# Substitutions in a minibinder against a Nocardioides STAS domain protein

The target is a STAS domain-containing protein from Nocardioides.

Target sequence: MQERPFTSTLDSGVLTVSGSIDEYAVMTLRNQIAAHSADYTGRVVIELSDVDYLPSVAIGVLAKAMSQARRAGGSVELVARRDTLAQRMLTVVALPYRESPDDEEPDPSGAPGAVA

Starting binder sequence: GFLEKVKKKLEKTLEILKNIKDKEKAIYRIDRIVIKVLTDLNKKGDPKFKPIENAGGAFRALQARFSQGEDVTVKPLIKKIKRAIKATEKVMAN

Computed backbone of the complex, before any changes:
């Protein structure tokens, strides 16, 4: 079995991640989230549907990034389509994600108790 | 068979955790094993494997926190992998 190399592409606030998030790629992912969220003060969506390998360190990085953004006024949100490795891994560890990048209402200022 | 291979992989994870000297290196070693287990179980799609999947997921959630330097010792990780082994044995007995 061959693993695809880690790749990532930013487009319109969506960081699309593909391939294997291995030991070497995890640092890159962490740095990209920080950079593309403007040091956690802005919004970034991380699309994980095409990931082949999602280690616990990467899950930890994602969880910390979500928490960091919440504290800093931004947001980090995860997307994993149904029937993907990412969706299954995020589900079993209870890390919040959406099944579609289609926003419904990412309103960081509107709802009580809901903030970026 | 299949579940015997699952059990052997979980037992290898337990062995690595019991002899852990380099936390960061060990984390990556066991990630490969446990992800393979969970992927293989999901591929079978059999609802009776759900308890094994749940135990494996609980282990991974704790492992993710452990990997980020949270004050989590290796003992709770050992406890959770032992529960996954027991869940596997229970399914094998039925």
């Amino acid at each position: 079995m061959q693993e695809r190399p880690f790749t990532s592409t930013l487009d319109s606030g969506v960081l699309t991640v593909s391939g294997s998030i291995d030991e070497y790629a995890v640092m890159t992912l962490r740095n990209q989230i920080a950079a593309h969220s403007a040091d956690y003060t802005g919004r970034v969506v991380i699309e994980l549907s095409d990931v082949d390998y999602l280690p616990s360190v990467a899950i930890g990085v994602l969880a910390k990034a979500m928490s960091q953004a919440r504290r800093a006024g931004g947001s980090v949100e995860l997307v994993a389509r149904r029937d993907t490795l990412a969706q299954r891994m995020l589900t079993v560890v209870a890390l919040p994600y959406r099944e579609s990048p289609d926003d419904e209402e990412p309103d960081p200022s509107g709802a009580p108790g809901a903030v970026a | 068979g299949f579940l015997e291979k699952v059990k052997k992989k979980l037992e290898k994870t337990l062995e690595i955790l019991k002899n852990i000297k380099d936390k960061e290196k060990a984390i990556y070693r066991i990630d490969r094993i446990v992800i393979k287990v969970l992927t293989d179980l999901n591929k079978k799609g059999d609802p009776k494997f759900k308890p094994i999947e749940n135990a494996g997921g609980a282990f991974r959630a704790l492992q993710a926190r452990f990997s980020q330097g949270e004050d989590v010792t290796v003992k709770p990780l050992i406890k959770k992998i032992k529960r996954a082994i027991k869940a596997t044995e229970k399914v094998m007995a039925n």

All structures and binding effects described here are computed predictions, not measurements.

## The binder's second and third helices

Step 1. What does L38N do in the binder's second helix?

Prediction: The modelled interaction gets weaker. Leu38 lightly brushes target Met89, whereas Asn38 finds no lasting contact, suggesting that a polar amide suits this nonpolar spot poorly. The starting design remains the parent sequence, the best so far and the basis for the next step.

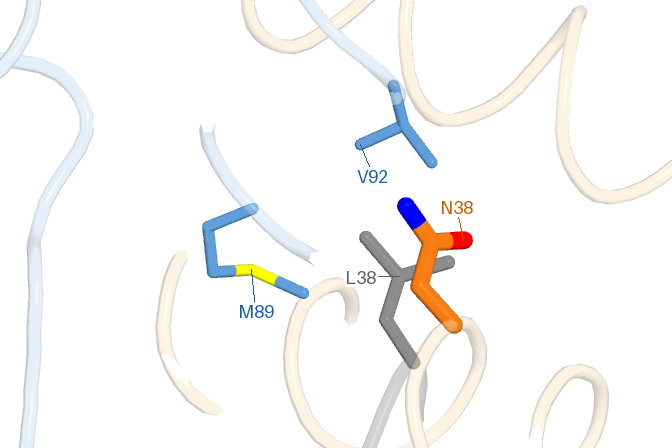
L38N beside target Met89 and Val92, with the old side chain gray, the new one orange and target residues blue. Throughout, dashed lines are the polar contacts of just the one model drawn; the text counts only contacts that most of the models share.

Step 2. How does Q63L fare in the third helix?

Prediction: It is favored by the calculation and enters the parent sequence. Leu63 still rests against target Ser56 but cannot hydrogen-bond to it as Gln63 did. Binder Arg60 takes up a bond to that serine, which may leave packing as the main job at position 63.

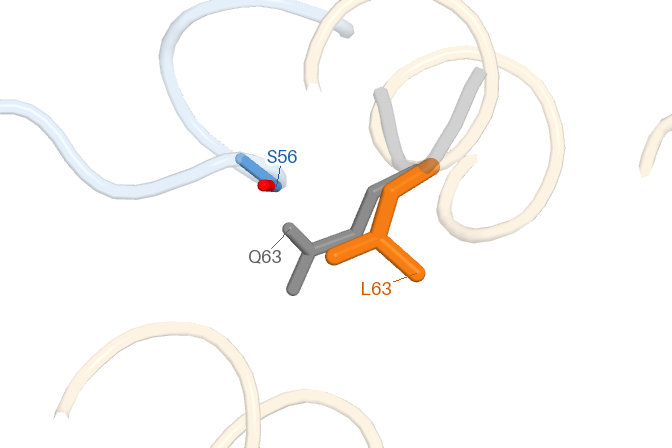
Q63L beside target Ser56.

Step 3. What about Q68M, farther along that helix?

Prediction: It is predicted to be harmless, with no gain, and is not kept. Methionine gives up glutamine's hydrogen bonds to target Val57 and Lys64 but still lies against Gly60, Val61 and Lys64. A long, flexible side chain seems sufficient here.

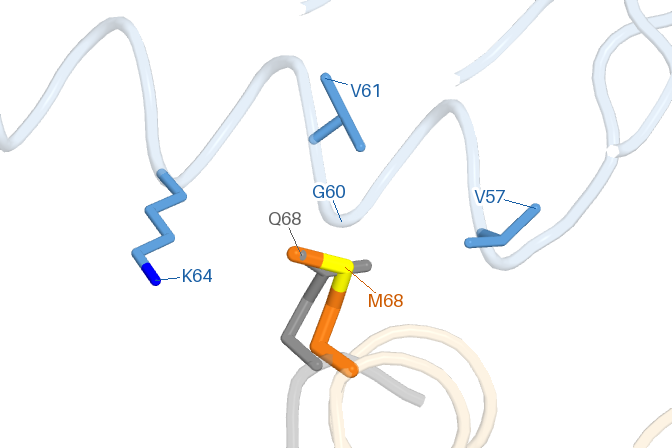
Q68M with target Val57, Gly60, Val61 and Lys64.

Step 4. What happens with A64L in the third helix?

Prediction: The modelled interaction gets much weaker, so Ala64 stays. Alanine sits against target Ser56 and Ile59, and with leucine the binder can no longer be placed reliably. The gap is probably too narrow for the larger side chain.

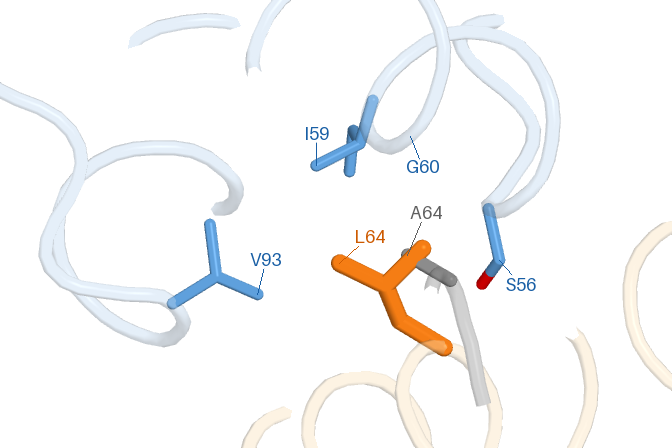
A64L with target Ser56, Ile59, Gly60 and Val93.

Step 5. What is the effect of R60L, one turn earlier?

Prediction: It is strongly favored by the calculation and carried forward. Arg60 hydrogen-bonds to target Ser56 and the Leu54 backbone, while Leu60 only grazes Ser56, Met89 and Val93. Binder Ile35, however, gains contact with target Pro55 and Met89. Removing a long, charged side chain may let these nonpolar surfaces settle together.

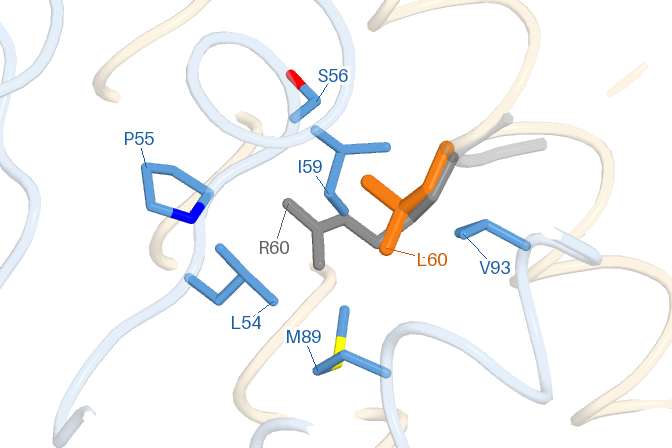
R60L among target Leu54, Ser56, Met89 and Val93.

Step 6. How does Q68L compare with the parent sequence?

Prediction: It is predicted to be harmful and is dropped. Leu68 touches target Gly60 and Lys64 but loses Val61 and the hydrogen bond to the Val57 backbone. Since methionine loses that bond without penalty, leucine's shorter, branched shape is the likelier problem.

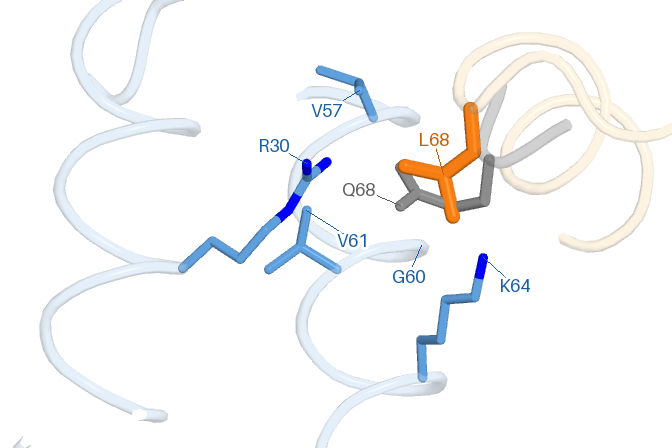
Q68L with target Val57, Gly60, Val61 and Lys64.

## Behind the contact face

Step 7. What does T88V do in the binder's fourth helix?

Prediction: The modelled interaction is essentially unchanged, and Thr88 stays. Valine replaces a hydroxyl with a methyl group, but neither residue makes lasting contact with the target.

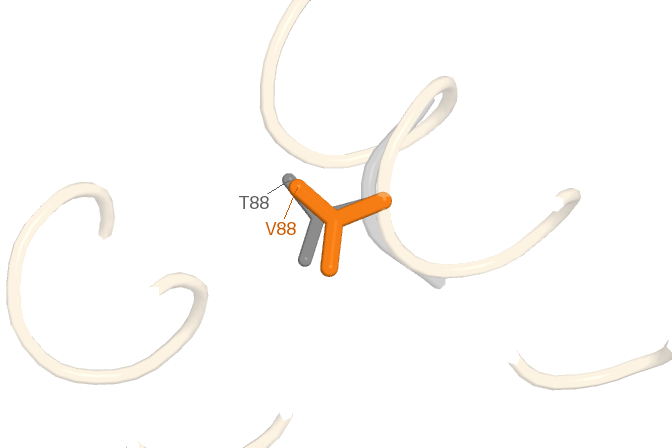
T88V, with no target residue near enough to show.

Step 8. And R83K in the same helix?

Prediction: It is predicted to be harmless but is not adopted. The positive charge is preserved, and neither arginine nor lysine engages the target.

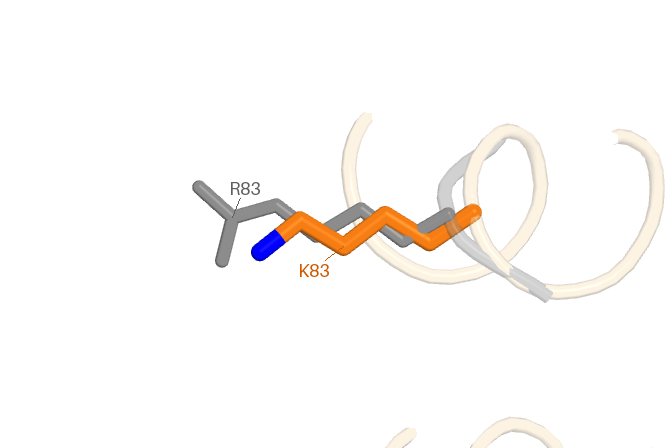
R83K, with no target residue within drawing range.

## Around target Tyr53 to Val57

Step 9. What comes of pairing D31F in the second helix with G57I in the third?

Prediction: The pair is strongly disfavored by the calculation and discarded. Binder Asp31 lies against target Pro55 and hydrogen-bonds to the backbone and side chain of Ser56, while binder Gly57 skims target Val92 and Val93. The variant has no dependable docking arrangement. Lost bonds, added bulk or both could be responsible.

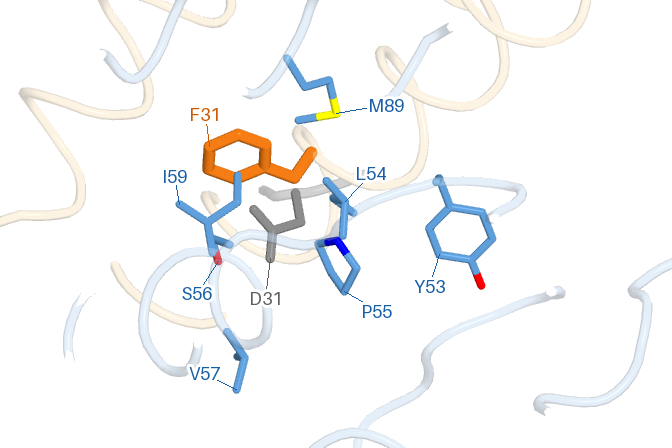
D31F with target Tyr53, Pro55, Ser56 and Val57.

Step 10. How does D31S fare on its own?

Prediction: The modelled interaction gets much weaker, and Asp31 is retained. Serine keeps the hydrogen bonds to target Ser56 but loses the packing against Pro55 and Ser56. Aspartate's fit may matter, as may its charge: target Ser56 lies at the start of a helix, where exposed backbone NH groups suit a carboxylate.

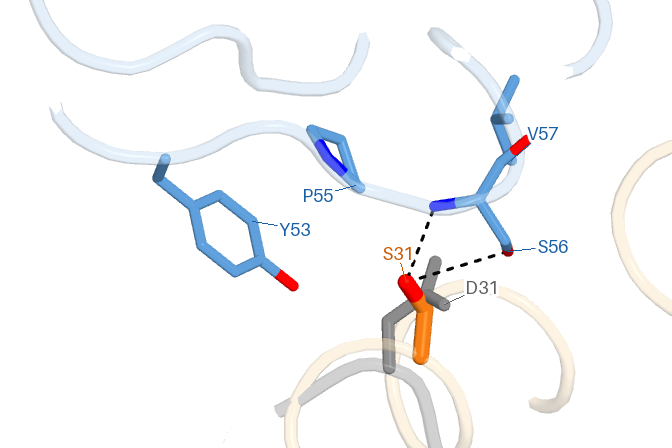
D31S with target Tyr53, Pro55, Ser56 and Val57.

Step 11. What about R32M next door?

Prediction: It is predicted to be harmful and is left out. Arg32 lies against target Tyr53, forms a backbone hydrogen bond with it and makes a salt bridge to target Glu3. Met32 keeps only a faint touch on Tyr53, so the lost packing and polar contacts probably explain the cost.

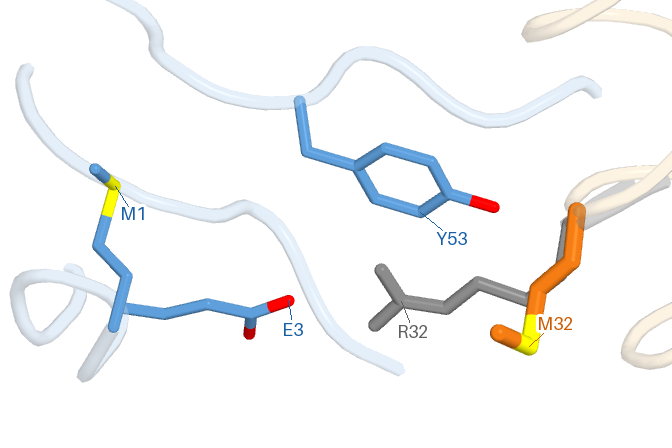
R32M with target Met1, Glu3 and Tyr53.

Step 12. What do D31V and N42F do together in the second helix?

Prediction: They are strongly disfavored by the calculation, and the parent sequence stands. Valine cannot reproduce Asp31's hydrogen bonds to target Ser56, nor phenylalanine Asn42's bond to target Arg88. No trustworthy bound arrangement emerges, and this step alone cannot separate the two substitutions.

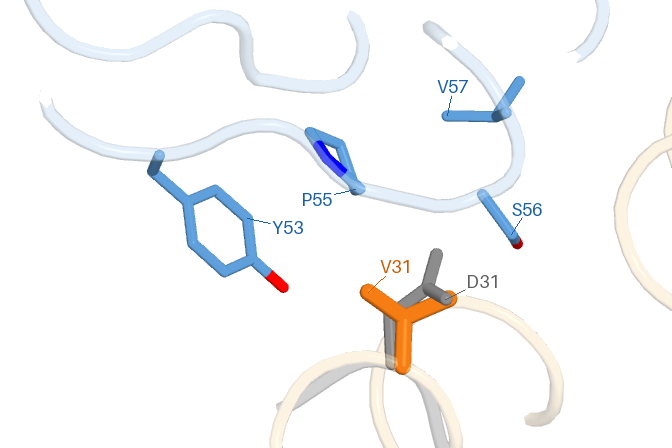
D31V laid onto the parent's pose, with target Tyr53, Pro55, Ser56 and Val57.

## From target Tyr53 across to the Met89 helix

Step 13. What follows from I20P in a binder loop plus I35H in the second helix?

Prediction: The modelled interaction stays about the same, and neither is kept. Position 20 has no lasting target contact either way. Ile35 touches target Tyr53, Pro55 and Met89; His35 trades Pro55 for Leu54 and Leu85 and hydrogen-bonds to the Leu54 backbone. Binder Gln68 loses its bond to target Val57 as binder Asp31 gains one, so the changes may balance out.

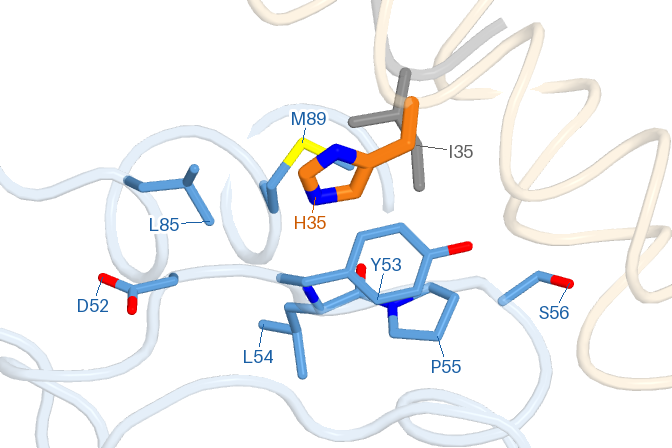
I35H with target Tyr53, Leu54, Pro55, Leu85 and Met89.

Step 14. How does N42F fare alongside L60V?

Prediction: The pair is predicted to be helpful, and both join the parent sequence. Asn42 contacts only target Arg88. Phe42 gives up that hydrogen bond but spreads over Leu85, Arg88, Met89 and Val92, a largely nonpolar patch that plausibly suits an aromatic ring. Val60 sits against target Ser56 and Val93, which leucine only grazes. Neither substitution can be credited alone, though the result points to D31V as the likelier problem in step 12.

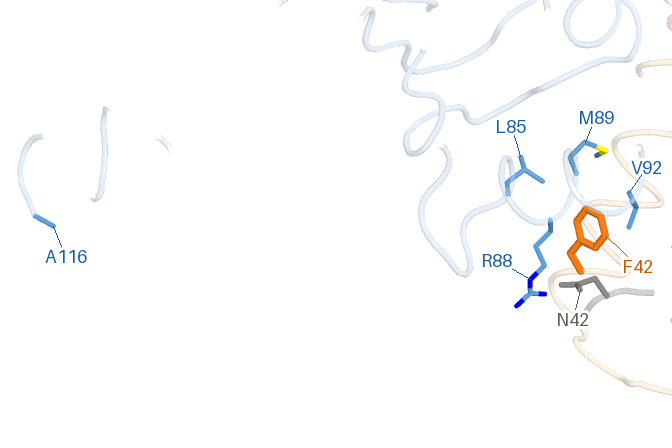
N42F with target Leu85, Arg88, Met89 and Val92.

Step 15. What is the effect of I35F?

Prediction: It is predicted to be harmless but no better, so Ile35 stays. The ring keeps target Tyr53 and Met89 and exchanges Pro55 for Asp52 and Leu54, while binder Phe42 loses target Leu85. Position 35 appears to accept several sizeable side chains.

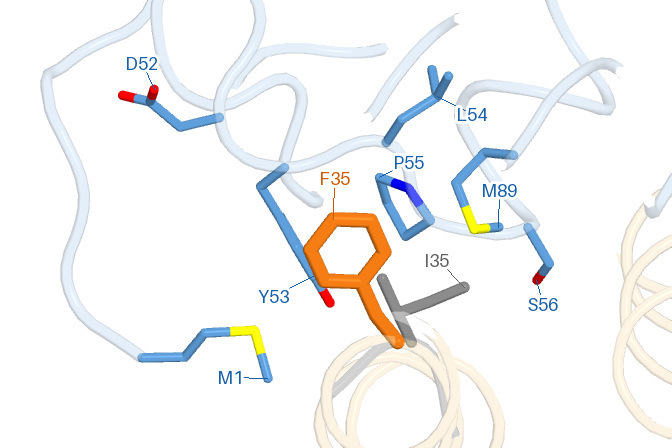
I35F with target Asp52, Tyr53, Leu54, Pro55 and Met89.

## The target helices bearing Ser56 and Val92

Step 16. What happens with G57P and A64M in the binder's third helix?

Prediction: The modelled interaction gets much weaker, and both are set aside. Pro57 presses on target Val92, which glycine only skims, and Met64 meets target Ile59 and Gly60 instead of Ser56 and Ile59. Binder Phe42 loses target Leu85, Met89 and Val92. Extra bulk may wedge the surfaces apart, or proline may distort the helix.

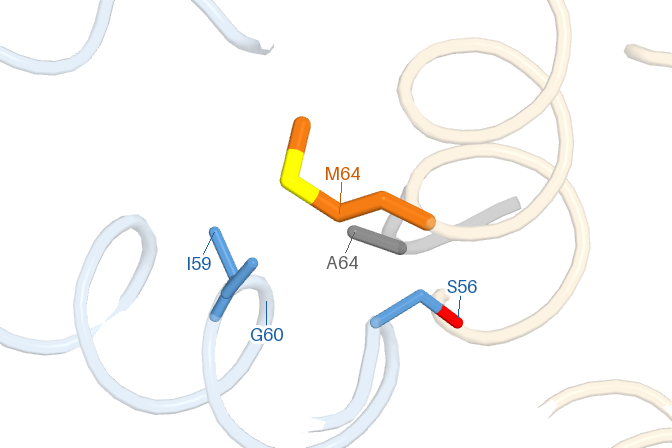
A64M with target Ser56, Ile59 and Gly60.

Step 17. What does D31K do?

Prediction: It is predicted to be very harmful and is not kept. In this parent sequence, Asp31 hydrogen-bonds to the target's Ser56 side chain and the Ser56 and Val57 backbone. With lysine, the binder's placement becomes uncertain, plausibly because a long, positive side chain cannot accept those bonds.

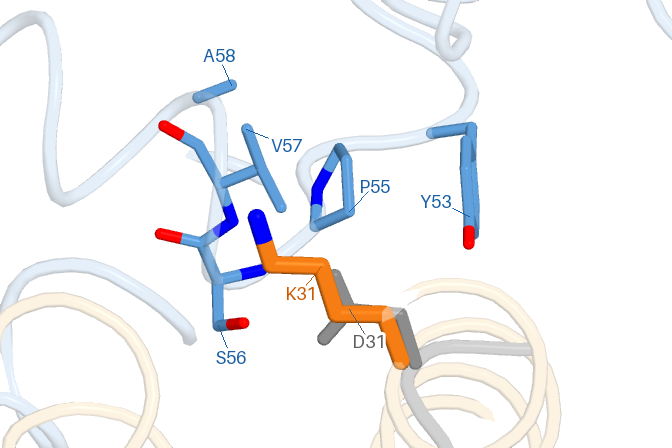
D31K laid onto the parent's pose, with target Pro55, Ser56, Val57 and Ala58.

Step 18. How does G57Y fare?

Prediction: It is strongly disfavored by the calculation, so Gly57 stays. Tyrosine replaces glycine's light touch on target Val92 and Val93 with packing against Met89 and Val92. Meanwhile binder Ile35 and Leu38 lose target Met89, and binder Thr39 loses target Leu85. The ring seems to crowd out the second helix.

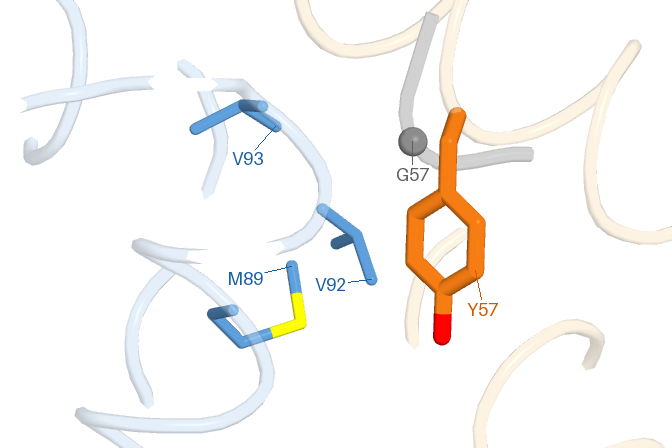
G57Y with target Met89, Val92 and Val93.

## The interface as a whole

The best design combines N42F, R60V and Q63L, and its modelled interaction is much stronger than that of the starting binder.

Its sequence: GFLEKVKKKLEKTLEILKNIKDKEKAIYRIDRIVIKVLTDLFKKGDPKFKPIENAGGAFVALLARFSQGEDVTVKPLIKKIKRAIKATEKVMAN

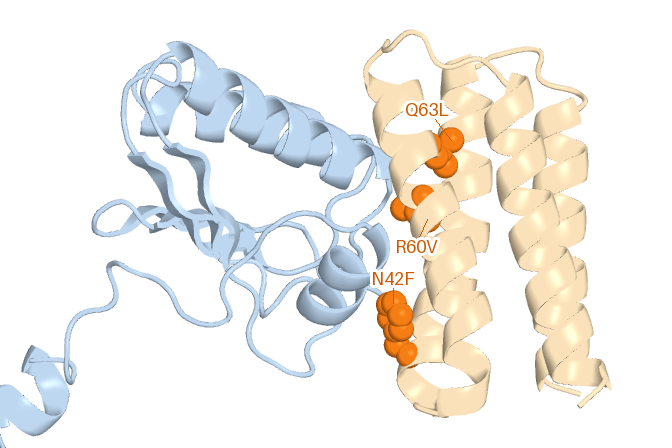
The whole complex, with the target pale blue, the binder pale orange and the side chains from N42F, R60V and Q63L as orange spheres.

What does this target want from a binder?

The predictions favor aspartate at binder position 31, bonded to target Ser56 and Val57, and arginine at 32 against target Tyr53. Beside this polar anchor they favor nonpolar packing: leucine at 38 and 63, and phenylalanine at 42 over the target's Met89 helix, together with valine at 60. Position 35 accommodates isoleucine or a ring, while 68 suits a long, flexible glutamine or methionine.

The calculations also favor keeping binder Gly57 and Ala64 small. They argue against bulk at those two sites, arginine at 60, asparagine at 38, methionine at 32, leucine at 68, and replacing Asp31, even with a serine that preserves its hydrogen bonds.